# Tuning an antibody against PF1050

A glutamate in a strand near the N terminus of PF1050, a UPF0127 protein from *Pyrococcus furiosus*, meets both chains of this antibody Fv. The heavy chain pairs with its backbone, while the light chain packs and hydrogen-bonds around it. All structures and binding changes here are computed predictions, not measurements.

Target: MLNVTKGKEIRIEVRFADNFIKRFLGLMFRKPRYVLIFVLPLETRINASVHGLFMREAIDVIFLNSNKEVVDLTVLKPWRFYVPKRPAKYIVEGPRGIIEALSVEVGDRLEWNRMI

Starting design: VH: EVQLVESGGGLVQPGGSLRLSCAASGFKFSKESMNWVRQAPGKGLEWVGEIKPKSKGYTTHYAESVKGRFTISRDDSKNSLYLQMNSLKTEDTAVYYCARGFDPDKVFGLYVYPGGPWGQGTTVTVSS VL: DIVMTQTPLSLSVTPGQPASISCKSSQSLLDSDGDTLLNWVLQKPGQSPQRLIYEVSYRISGVPDRFSGSGSGTDFTLKISRVEAEDVGVYYCMQTYGGPTFGQGTKLEIK

This is the structural model for those sequences.
Amino acid sequence: MLNVTKGKEIRIEVRFADNFIKRFLGLMFRKPRYVLIFVLPLETRINASVHGLFMREAIDVIFLNSNKEVVDLTVLKPWRFYVPKRPAKYIVEGPRGIIEALSVEVGDRLEWNRMI
Amino acid sequence: EVQLVESGGGLVQPGGSLRLSCAASGFKFSKESMNWVRQAPGKGLEWVGEIKPKSKGYTTHYAESVKGRFTISRDDSKNSLYLQMNSLKTEDTAVYYCARGFDPDKVFGLYVYPGGPWGQGTTVTVSS
Amino acid sequence: DIVMTQTPLSLSVTPGQPASISCKSSQSLLDSDGDTLLNWVLQKPGQSPQRLIYEVSYRISGVPDRFSGSGSGTDFTLKISRVEAEDVGVYYCMQTYGGPTFGQGTKLEIK
């Protein structure tokens, strides 16, 4: 996953899946971790809301518009929810530290290798 | 966006001294390792040296070809990288680039590879 | 210093044909974490160098999938499955196990 704006690349598995069970099992380990990317049908604010139900640990969440530009970001704690401040097309959920590792700020553009 | 701009190149005689500067913008300069790389005319790339960020003690490392003659420094308040070149030799003639660190950093168990463009380079000519 | 040796030093390829560049290191590039610190860098004409591949085989996000890296120990290979006109430039292998060192470069040209 690349922050194009900051020129930072991390080696991490990118998954396009609706299966959240692995996140609840605490897969944030010393080994290569993964991010989950949700692709919404359209840019939306309310339907881009996230919640930490059944999560054991906090995660980093990044909200992106249709141009893959960051519109909001947060740390989502277990049993909490968050509505992004701006409409989003993509939601990136990853292990704590991915926002710092990629130096992500609002307005940055991200890139990843597509699945298909 | 990441920008690196080198300056201070010129013509100098063997045994002379020159100081290069690199102005950085678009990233948190104070948190990054920085490098100098040179390219002699018609030749490949040669690493010159690095300086680590404050969190790693500003430690410096140099290629054997420049040890004892070149000194890398930085000023985090000015987002600037410097290369002091002393006892210059004709083989030091090159385009000098500044670049962010090449080594991955480890953040929360993740390997982070800094990238982005190098500077445009500044030309140093050592000739009698 | 770790010496990096590239072959060939020059390569002229018909568009659409494959290309292969070899790199050999004077010692193992395997670190204590089990990662092999071998990179491929491209310098296009009139441009600054840019990293294409890190840790032998991992493409920087956005690099076309026609680029692939392989190898282990001291022997590494960059392959381009179908060369395009935009691929022209000088390719360097670079190790970051110790103080960074580069291969001599391989100039890729279109026939």
């Amino acid at each position: 996953m690349l922050n194009v704006t900051k020129g930072k690349e991390i080696r991490i598995e990118v998954r396009f899946a609706d299966n959240f069970i692995k996140r609840f099992l605490g897969l944030m380990f010393r080994k290569p971790r993964y991010v989950l990317i949700f692709v919404l049908p359209l840019e939306t604010r309310i339907n881009a809301s996230v919640h930490g139900l059944f999560m054991r640990e906090a995660i980093d969440v990044i909200f992106l518009n249709s141009n893959k530009e960051v519109v909001d970001l947060t740390v989502l704690k277990p049993w909490r929810f968050y509505v992004p401040k701006r409409p989003a097309k993509y939601i990136v959920e990853g292990p704590r530290g991915i926002i710092e590792a990629l130096s992500v700020e609002v307005g940055d553009r991200l890139e990843w290798n597509r699945m298909i | 966006e990441v920008q690196l701009v080198e300056s201070g190149g010129g013509l100098v005689q063997p045994g002379g001294s020159l100081r290069l500067s690199c102005a950085a913008s678009g990233f948190k300069f104070s948190k990054e390792s920085m490098n100098w790389v040179r390219q002699a005319p018609g030749k490949g790339l040669e690493w010159v040296g690095e300086i680590k960020p404050k969190s790693k003690g500003y430690t410096t490392h140099y290629a054997e070809s420049v040890k004892g003659r070149f000194t890398i420094s930085r000023d985090d308040s000015k987002n600037s990288l410097y290369l002091q070149m002393n006892s210059l030799k004709t083989e030091d003639t090159a385009v000098y680039y500044c670049a962010r660190g090449f080594d991955p950093d480890k953040v929360f168990g993740l390997y982070v590879y800094p990238g982005g463009p190098w500077g445009q380079g500044t030309t140093v000519t050592v000739s009698s | 210093d770790i010496v990096m040796t590239q072959t060939p030093l020059s390569l002229s390829v018909t568009p659409g044909q494959p290309a292969s560049i070899s790199c050999k290191s004077s010692q193992s590039l395997l670190d204590s974490d089990g990662d092999t610190l071998l990179n491929w860098v491209l310098q296009k004409p009139g441009q600054s160098p840019q990293r294409l591949i890190y840790e032998v085989s991992y493409r920087i996000s956005g690099v076309p999938d026609r680029f692939s890296g392989s190898g282990s120990g001291t022997d590494f290979t960059l392959k381009i499955s179908r060369v395009e006109a935009e691929d022209v430039g000088v390719y360097y292998c670079m190790q970051t196990y110790g103080g960074p060192t580069f291969g001599q470069g391989t100039k890729l040209e279109i026939k």

The prefixes H: and L: mark heavy- and light-chain residues, and unprefixed residues belong to the target. Numbering is sequential along each chain. Each trial builds on the best design so far and is compared with it.

## Trial 1: L:I60H

In CDR-L2, L:I60 rests against E9. The predicted effect of L:I60H on binding is strongly negative. No reliable pose emerges, so we can only infer that a polar ring is a poor substitute for aliphatic packing here. Isoleucine stays.

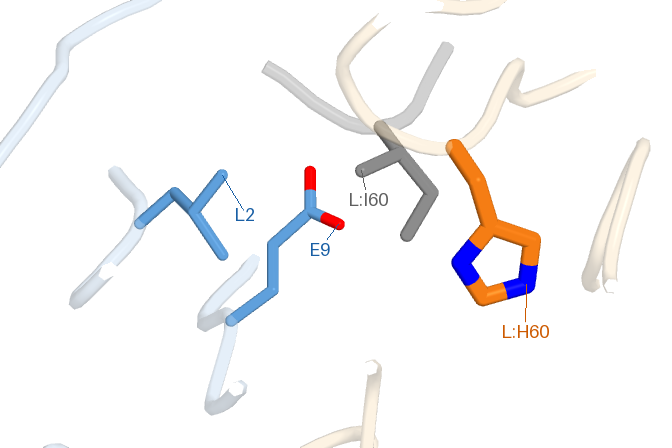
L:I60H with L2 and E9, showing the old side chain in gray, the new in orange and target residues in blue. In every panel, a dashed line is a polar contact in that particular model; the discussion ignores those that don't recur across predictions.

## Trial 2: L:D35N

In CDR-L1, L:D35 forms a salt bridge with R11. Introducing L:D35N is predicted to raise binding. The neutral amide only grazes R11, so the contacts do not explain the gain. Possibly a second acid offers little when L:E55 already pairs with that arginine. The mutation is carried forward.

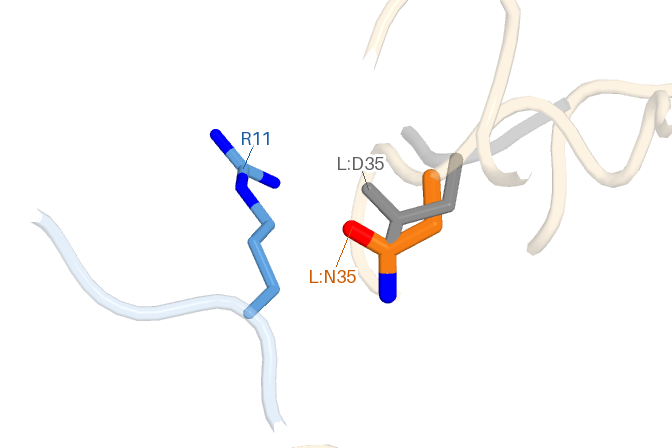
L:D35N beside R11.

## Trial 3: H:G26E/H:Y113R

H:G26 in CDR-H1 brushes T5 and K6, while H:Y113 in CDR-H3 shares a backbone hydrogen bond with E9. Should both mutations be adopted, the target is expected to be held far more weakly. The complex cannot be modelled reliably, and neither new charge can be blamed alone. Both are dropped.

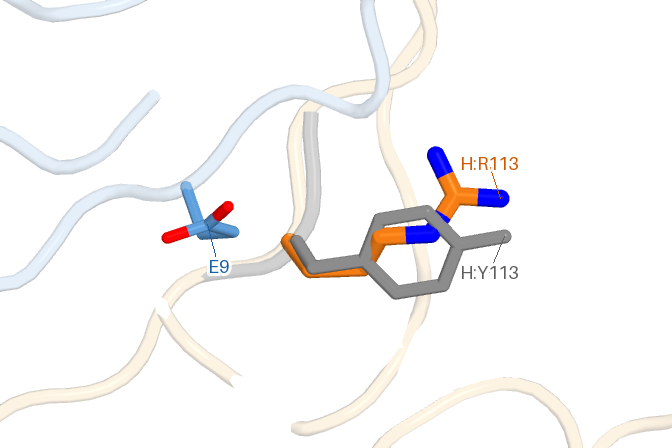
H:Y113R beside E9.

## Trial 4: H:F108G

The ring of H:F108 in CDR-H3 lies against R96, G97 and E100. With glycine, predicted affinity shows no real departure from the best design so far. Only a faint touch on R96 remains, and H:Y111 loses its backbone bond to R11. New contacts, including H:L110 against A101, may compensate. Phenylalanine stays.

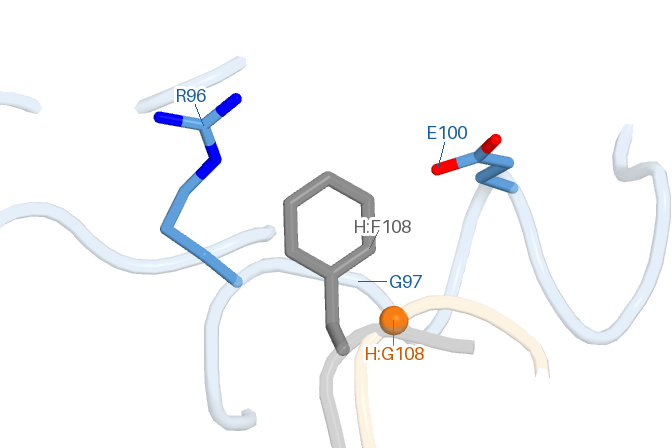
H:F108G with R96, G97 and E100.

## Trial 5: H:P114N

H:P114 in CDR-H3 scarcely reaches G7. After H:P114N, the binder shows a predicted gain in affinity. The asparagine hydrogen-bonds to K8, which suggests that a polar group makes use of a partner the proline ring could not engage. The mutation is carried forward.

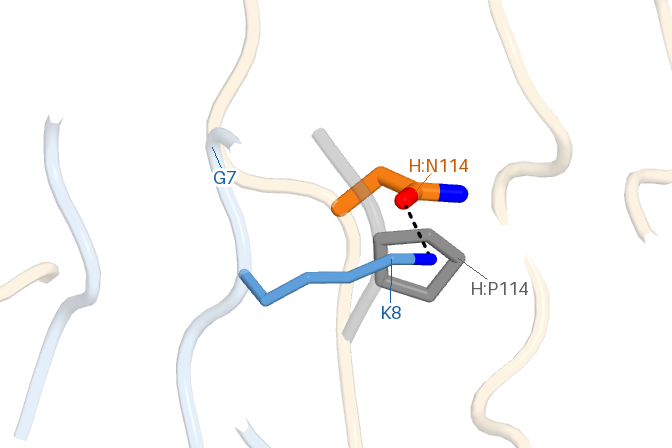
H:P114N with G7 and K8.

## Trial 6: H:V107K/H:F108Y

In CDR-H3, H:V107 sits against the helical residues E100 and A101, and H:F108 covers R96, G97 and E100. The computed effect of the pair on binding is neutral. Lysine keeps only the A101 contact, while tyrosine gives up R96 and hydrogen-bonds to E100. Gains and losses may cancel, and neither mutation is kept.

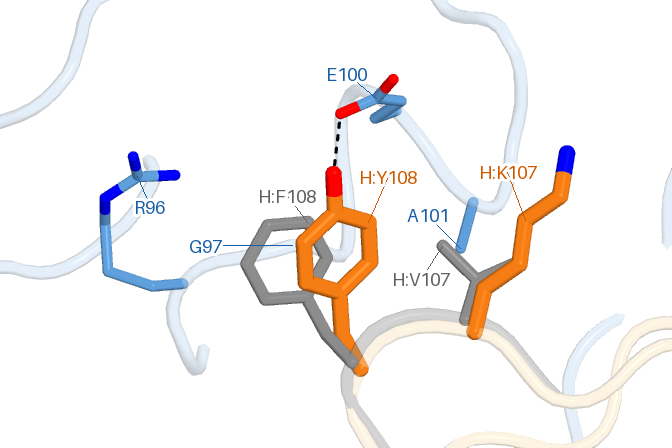
H:V107K/H:F108Y with R96, G97, E100 and A101.

## Trial 7: L:T96V

L:T96 in CDR-L3 has no lasting contact with the target. Introducing valine is predicted to lower binding. It makes no steady contact either, but hydrogen bonds from H:V2 to T5 and L:Y54 to E9 disappear, as does H:V112 packing against K8. Exchanging a hydroxyl for a methyl may shift the interface indirectly. Threonine stays.

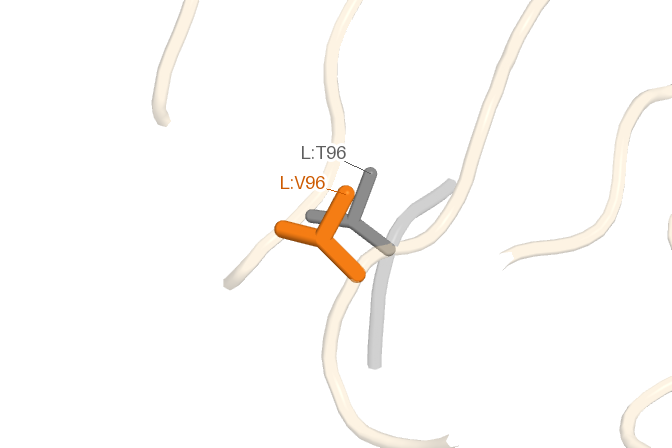
L:T96V, with no target residue near enough to draw.

## Trial 8: H:F29L/H:F108G

H:F29 in CDR-H1 lacks a stable target contact, whereas H:F108 meets R96, G97 and E100. With both mutations, the target is expected to be held about equally tightly. Leucine also stays off the target, and glycine just skims R96. A new backbone bond from H:G116 to G7 may help offset the lost packing. Neither is kept.

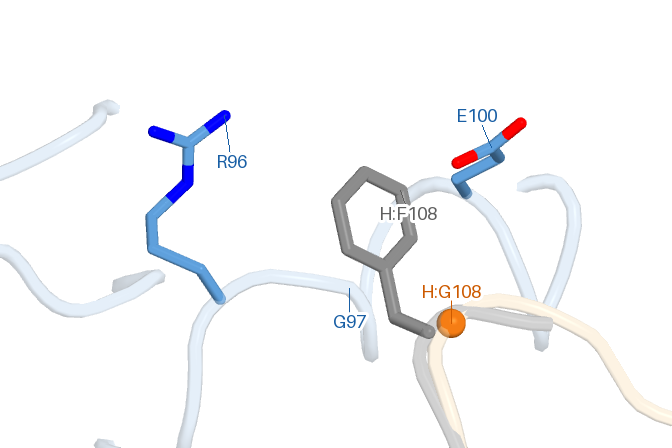
H:F108G near R96, G97 and E100.

## Trial 9: H:F108G

Glycine alone again replaces the ring that covers R96, G97 and E100, now with H:N114 present. Predicted affinity is essentially unchanged. All three contacts become faint and none is gained elsewhere, suggesting that the ring adds little despite its packing. The mutation is not kept.

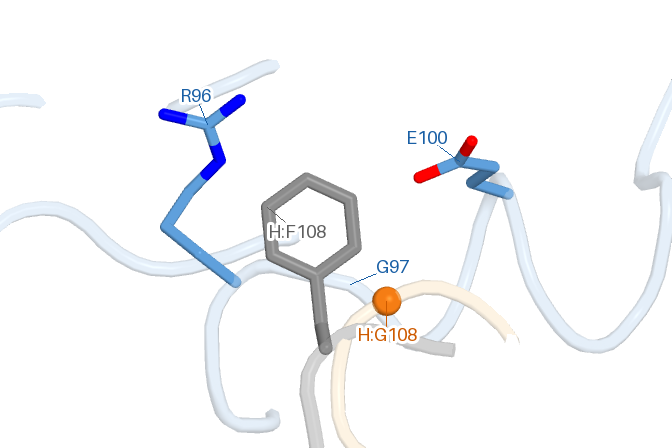
H:F108G alongside R96, G97 and E100.

## Trial 10: H:F108R/L:S61K

H:F108 contacts R96, G97 and E100. L:S61 in CDR-L2 nestles among M1, L2, E111 and W112, hydrogen-bonding to M1 and E9. After both mutations, the binder shows a predicted loss in affinity.

The arginine forms a salt bridge with E100 but approaches R96. The lysine loses serine's hydrogen bonds and lies near R109 and R114. Charge repulsion and lost bonds are plausible causes, though this trial cannot separate the mutations. Both are dropped.

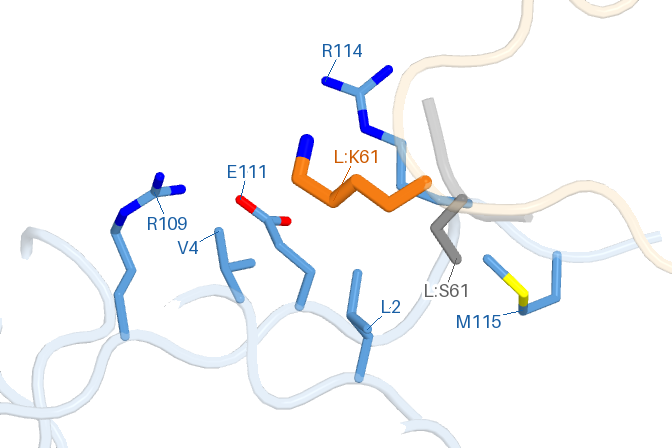
L:S61K with L2, V4, R109, E111 and R114, the old binder overlaid on the new pose.

## Trial 11: L:S61T

Threonine adds a methyl group to the serine that bonds with M1 and E9. The predicted effect on binding is neutral. It preserves those bonds and the packing against L2, E111 and W112, although L:Y54 and L:G62 lose hydrogen bonds. A small hydroxyl side chain appears sufficient. Serine stays.

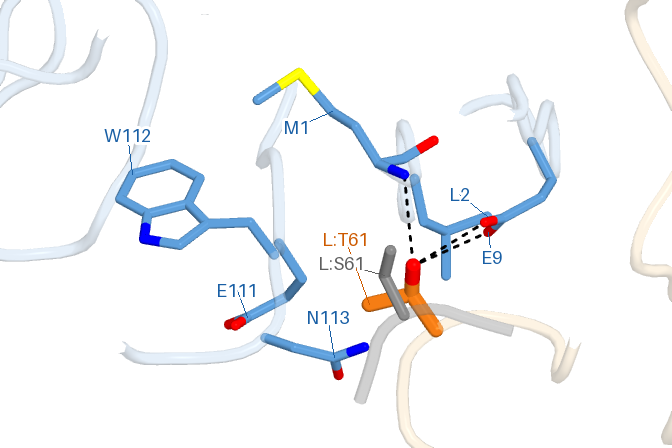
L:S61T among M1, L2, E9, E111 and W112.

## Trial 12: L:S61W

The same serine, bonded to M1 and E9, now becomes tryptophan. Introducing L:S61W is expected to lower binding. The indole contacts L2, E111 and W112, but of serine's hydrogen bonds only the one from its backbone to E9 survives. L:I60 also loses its packing against E9, so bulk probably compounds the missing hydroxyl. The mutation is dropped.

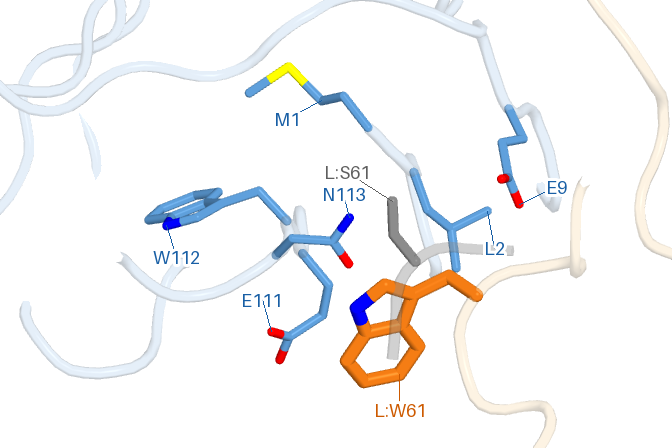
L:S61W among M1, L2, E9, E111 and W112.

## Trial 13: H:G116H

H:G116 in CDR-H3 lightly touches G7. Should histidine be adopted, the target is predicted to be held about as tightly. Contact remains marginal, suggesting that the ring finds room but no partner. Glycine stays.

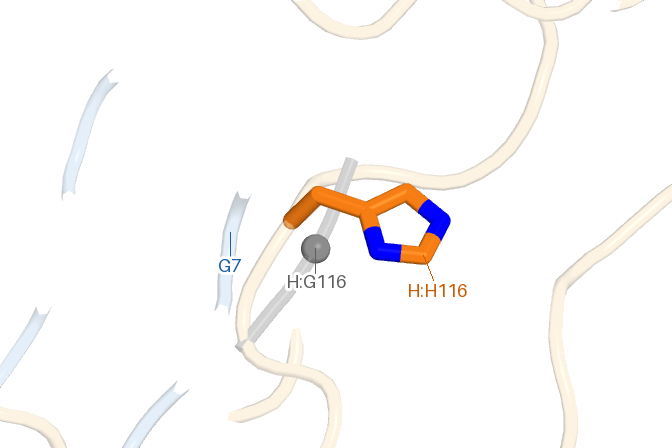
H:G116H beside G7.

## Trial 14: H:R100H

H:R100 in CDR-H3 hydrogen-bonds to the backbone of K6 and G7, despite the nearby positive charge of K8. With histidine, computed affinity declines from the best design so far. The position loses steady target contact, and the bond from H:N114 to K8 also disappears. Histidine is probably too short to reach the backbone carbonyls. Arginine stays.

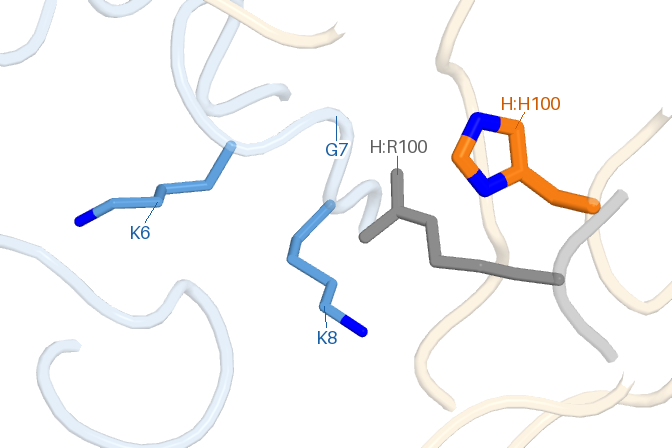
H:R100H with K6, G7 and K8.

## Trial 15: H:F108Y

This mutation adds a hydroxyl to the ring lying on R96, G97 and E100. After H:F108Y, the binder shows roughly equal predicted affinity. Tyrosine trades R96 packing for a hydrogen bond to E100. As with glycine, side-chain identity seems to matter little here. Phenylalanine stays.

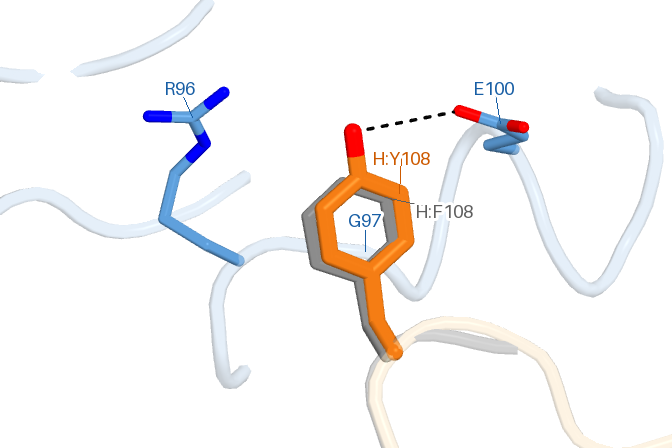
H:F108Y with R96, G97 and E100.

## Trial 16: H:V107I/L:N35D

H:V107 rests on E100 and A101, and L:N35, here returned to aspartate, grazes R11. The predicted effect on binding is slightly negative. Isoleucine keeps valine's contacts, aspartate does not recover its salt bridge, and H:R100 loses its bond to G7. The result fits the preference for asparagine in trial 2, though isoleucine may contribute. Both are dropped.

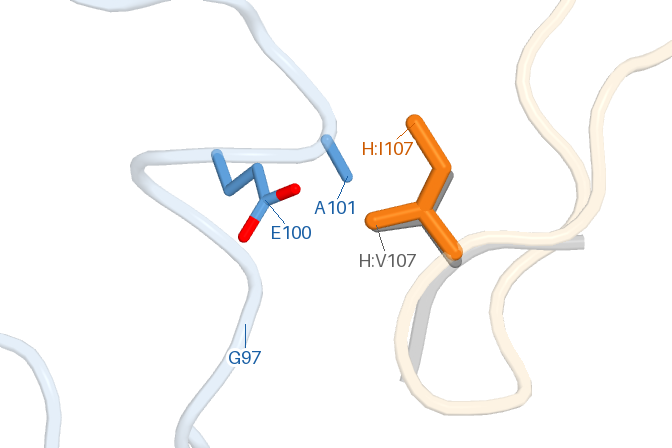
H:V107I with G97, E100 and A101.

## Trial 17: H:D103E/H:G115A

In CDR-H3, H:D103 has no persistent target contact, and H:G115 shares a backbone hydrogen bond with G7. Introducing the pair is predicted to raise binding. Glutamate remains off the target, while alanine keeps the bond and adds packing against G7. Its methyl may also steady the loop, but neither mutation is tested alone. Both are kept.

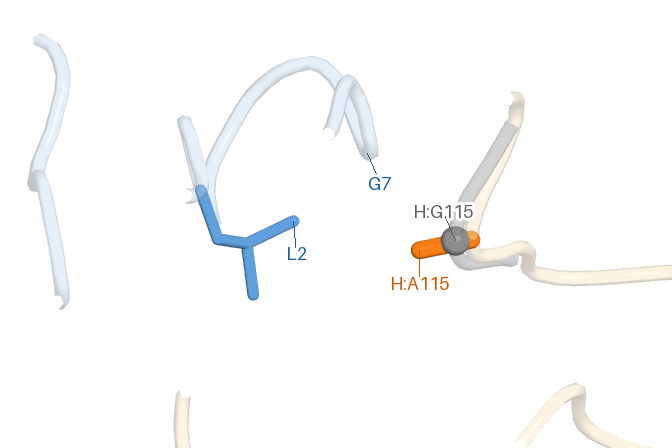
H:G115A with L2 and G7.

## The final design

The overall best design carries H:D103E/H:P114N/H:G115A/L:D35N. Its interface is modelled with confidence, and its predicted binding is far better than that of the starting design.

Final design: VH: EVQLVESGGGLVQPGGSLRLSCAASGFKFSKESMNWVRQAPGKGLEWVGEIKPKSKGYTTHYAESVKGRFTISRDDSKNSLYLQMNSLKTEDTAVYYCARGFEPDKVFGLYVYNAGPWGQGTTVTVSS VL: DIVMTQTPLSLSVTPGQPASISCKSSQSLLDSDGNTLLNWVLQKPGQSPQRLIYEVSYRISGVPDRFSGSGSGTDFTLKISRVEAEDVGVYYCMQTYGGPTFGQGTKLEIK

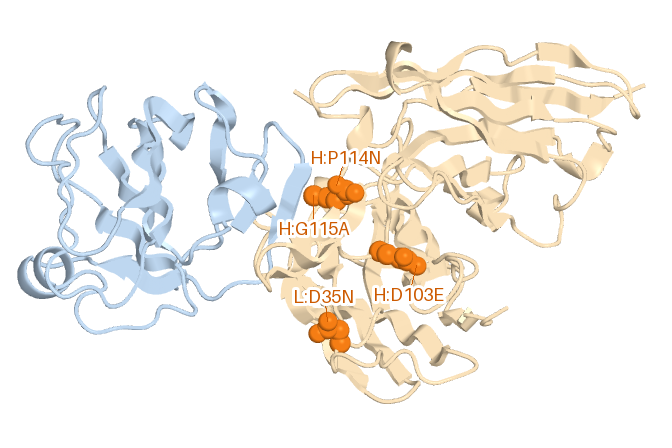
The final complex, with the target pale blue, the binder pale orange and side chains changed from the start as orange spheres.

## What this target wants

The predictions favor a CDR-H3 that follows the target's G7 to I10 strand, with backbone bonds from H:Y113 and H:A115 and packing from H:V112. They prefer a long hydrogen-bond donor at H:100 and a polar amide at H:114. Alanine at H:115 is supported only together with H:E103. The loop also covers the nearby helix, but H:108 accepts phenylalanine, tyrosine or glycine about equally.

On the light chain, the predictions favor aliphatic packing against E9 at L:60, serine or threonine at L:61, and a neutral amide at L:35, with L:E55 supplying the salt bridge to R11.

They disfavor histidine at L:60 or H:100, tryptophan at L:61, and valine at L:96, even though that position lacks steady target contact. The charge-adding pairs H:G26E/H:Y113R and H:F108R/L:S61K are also predicted to weaken binding.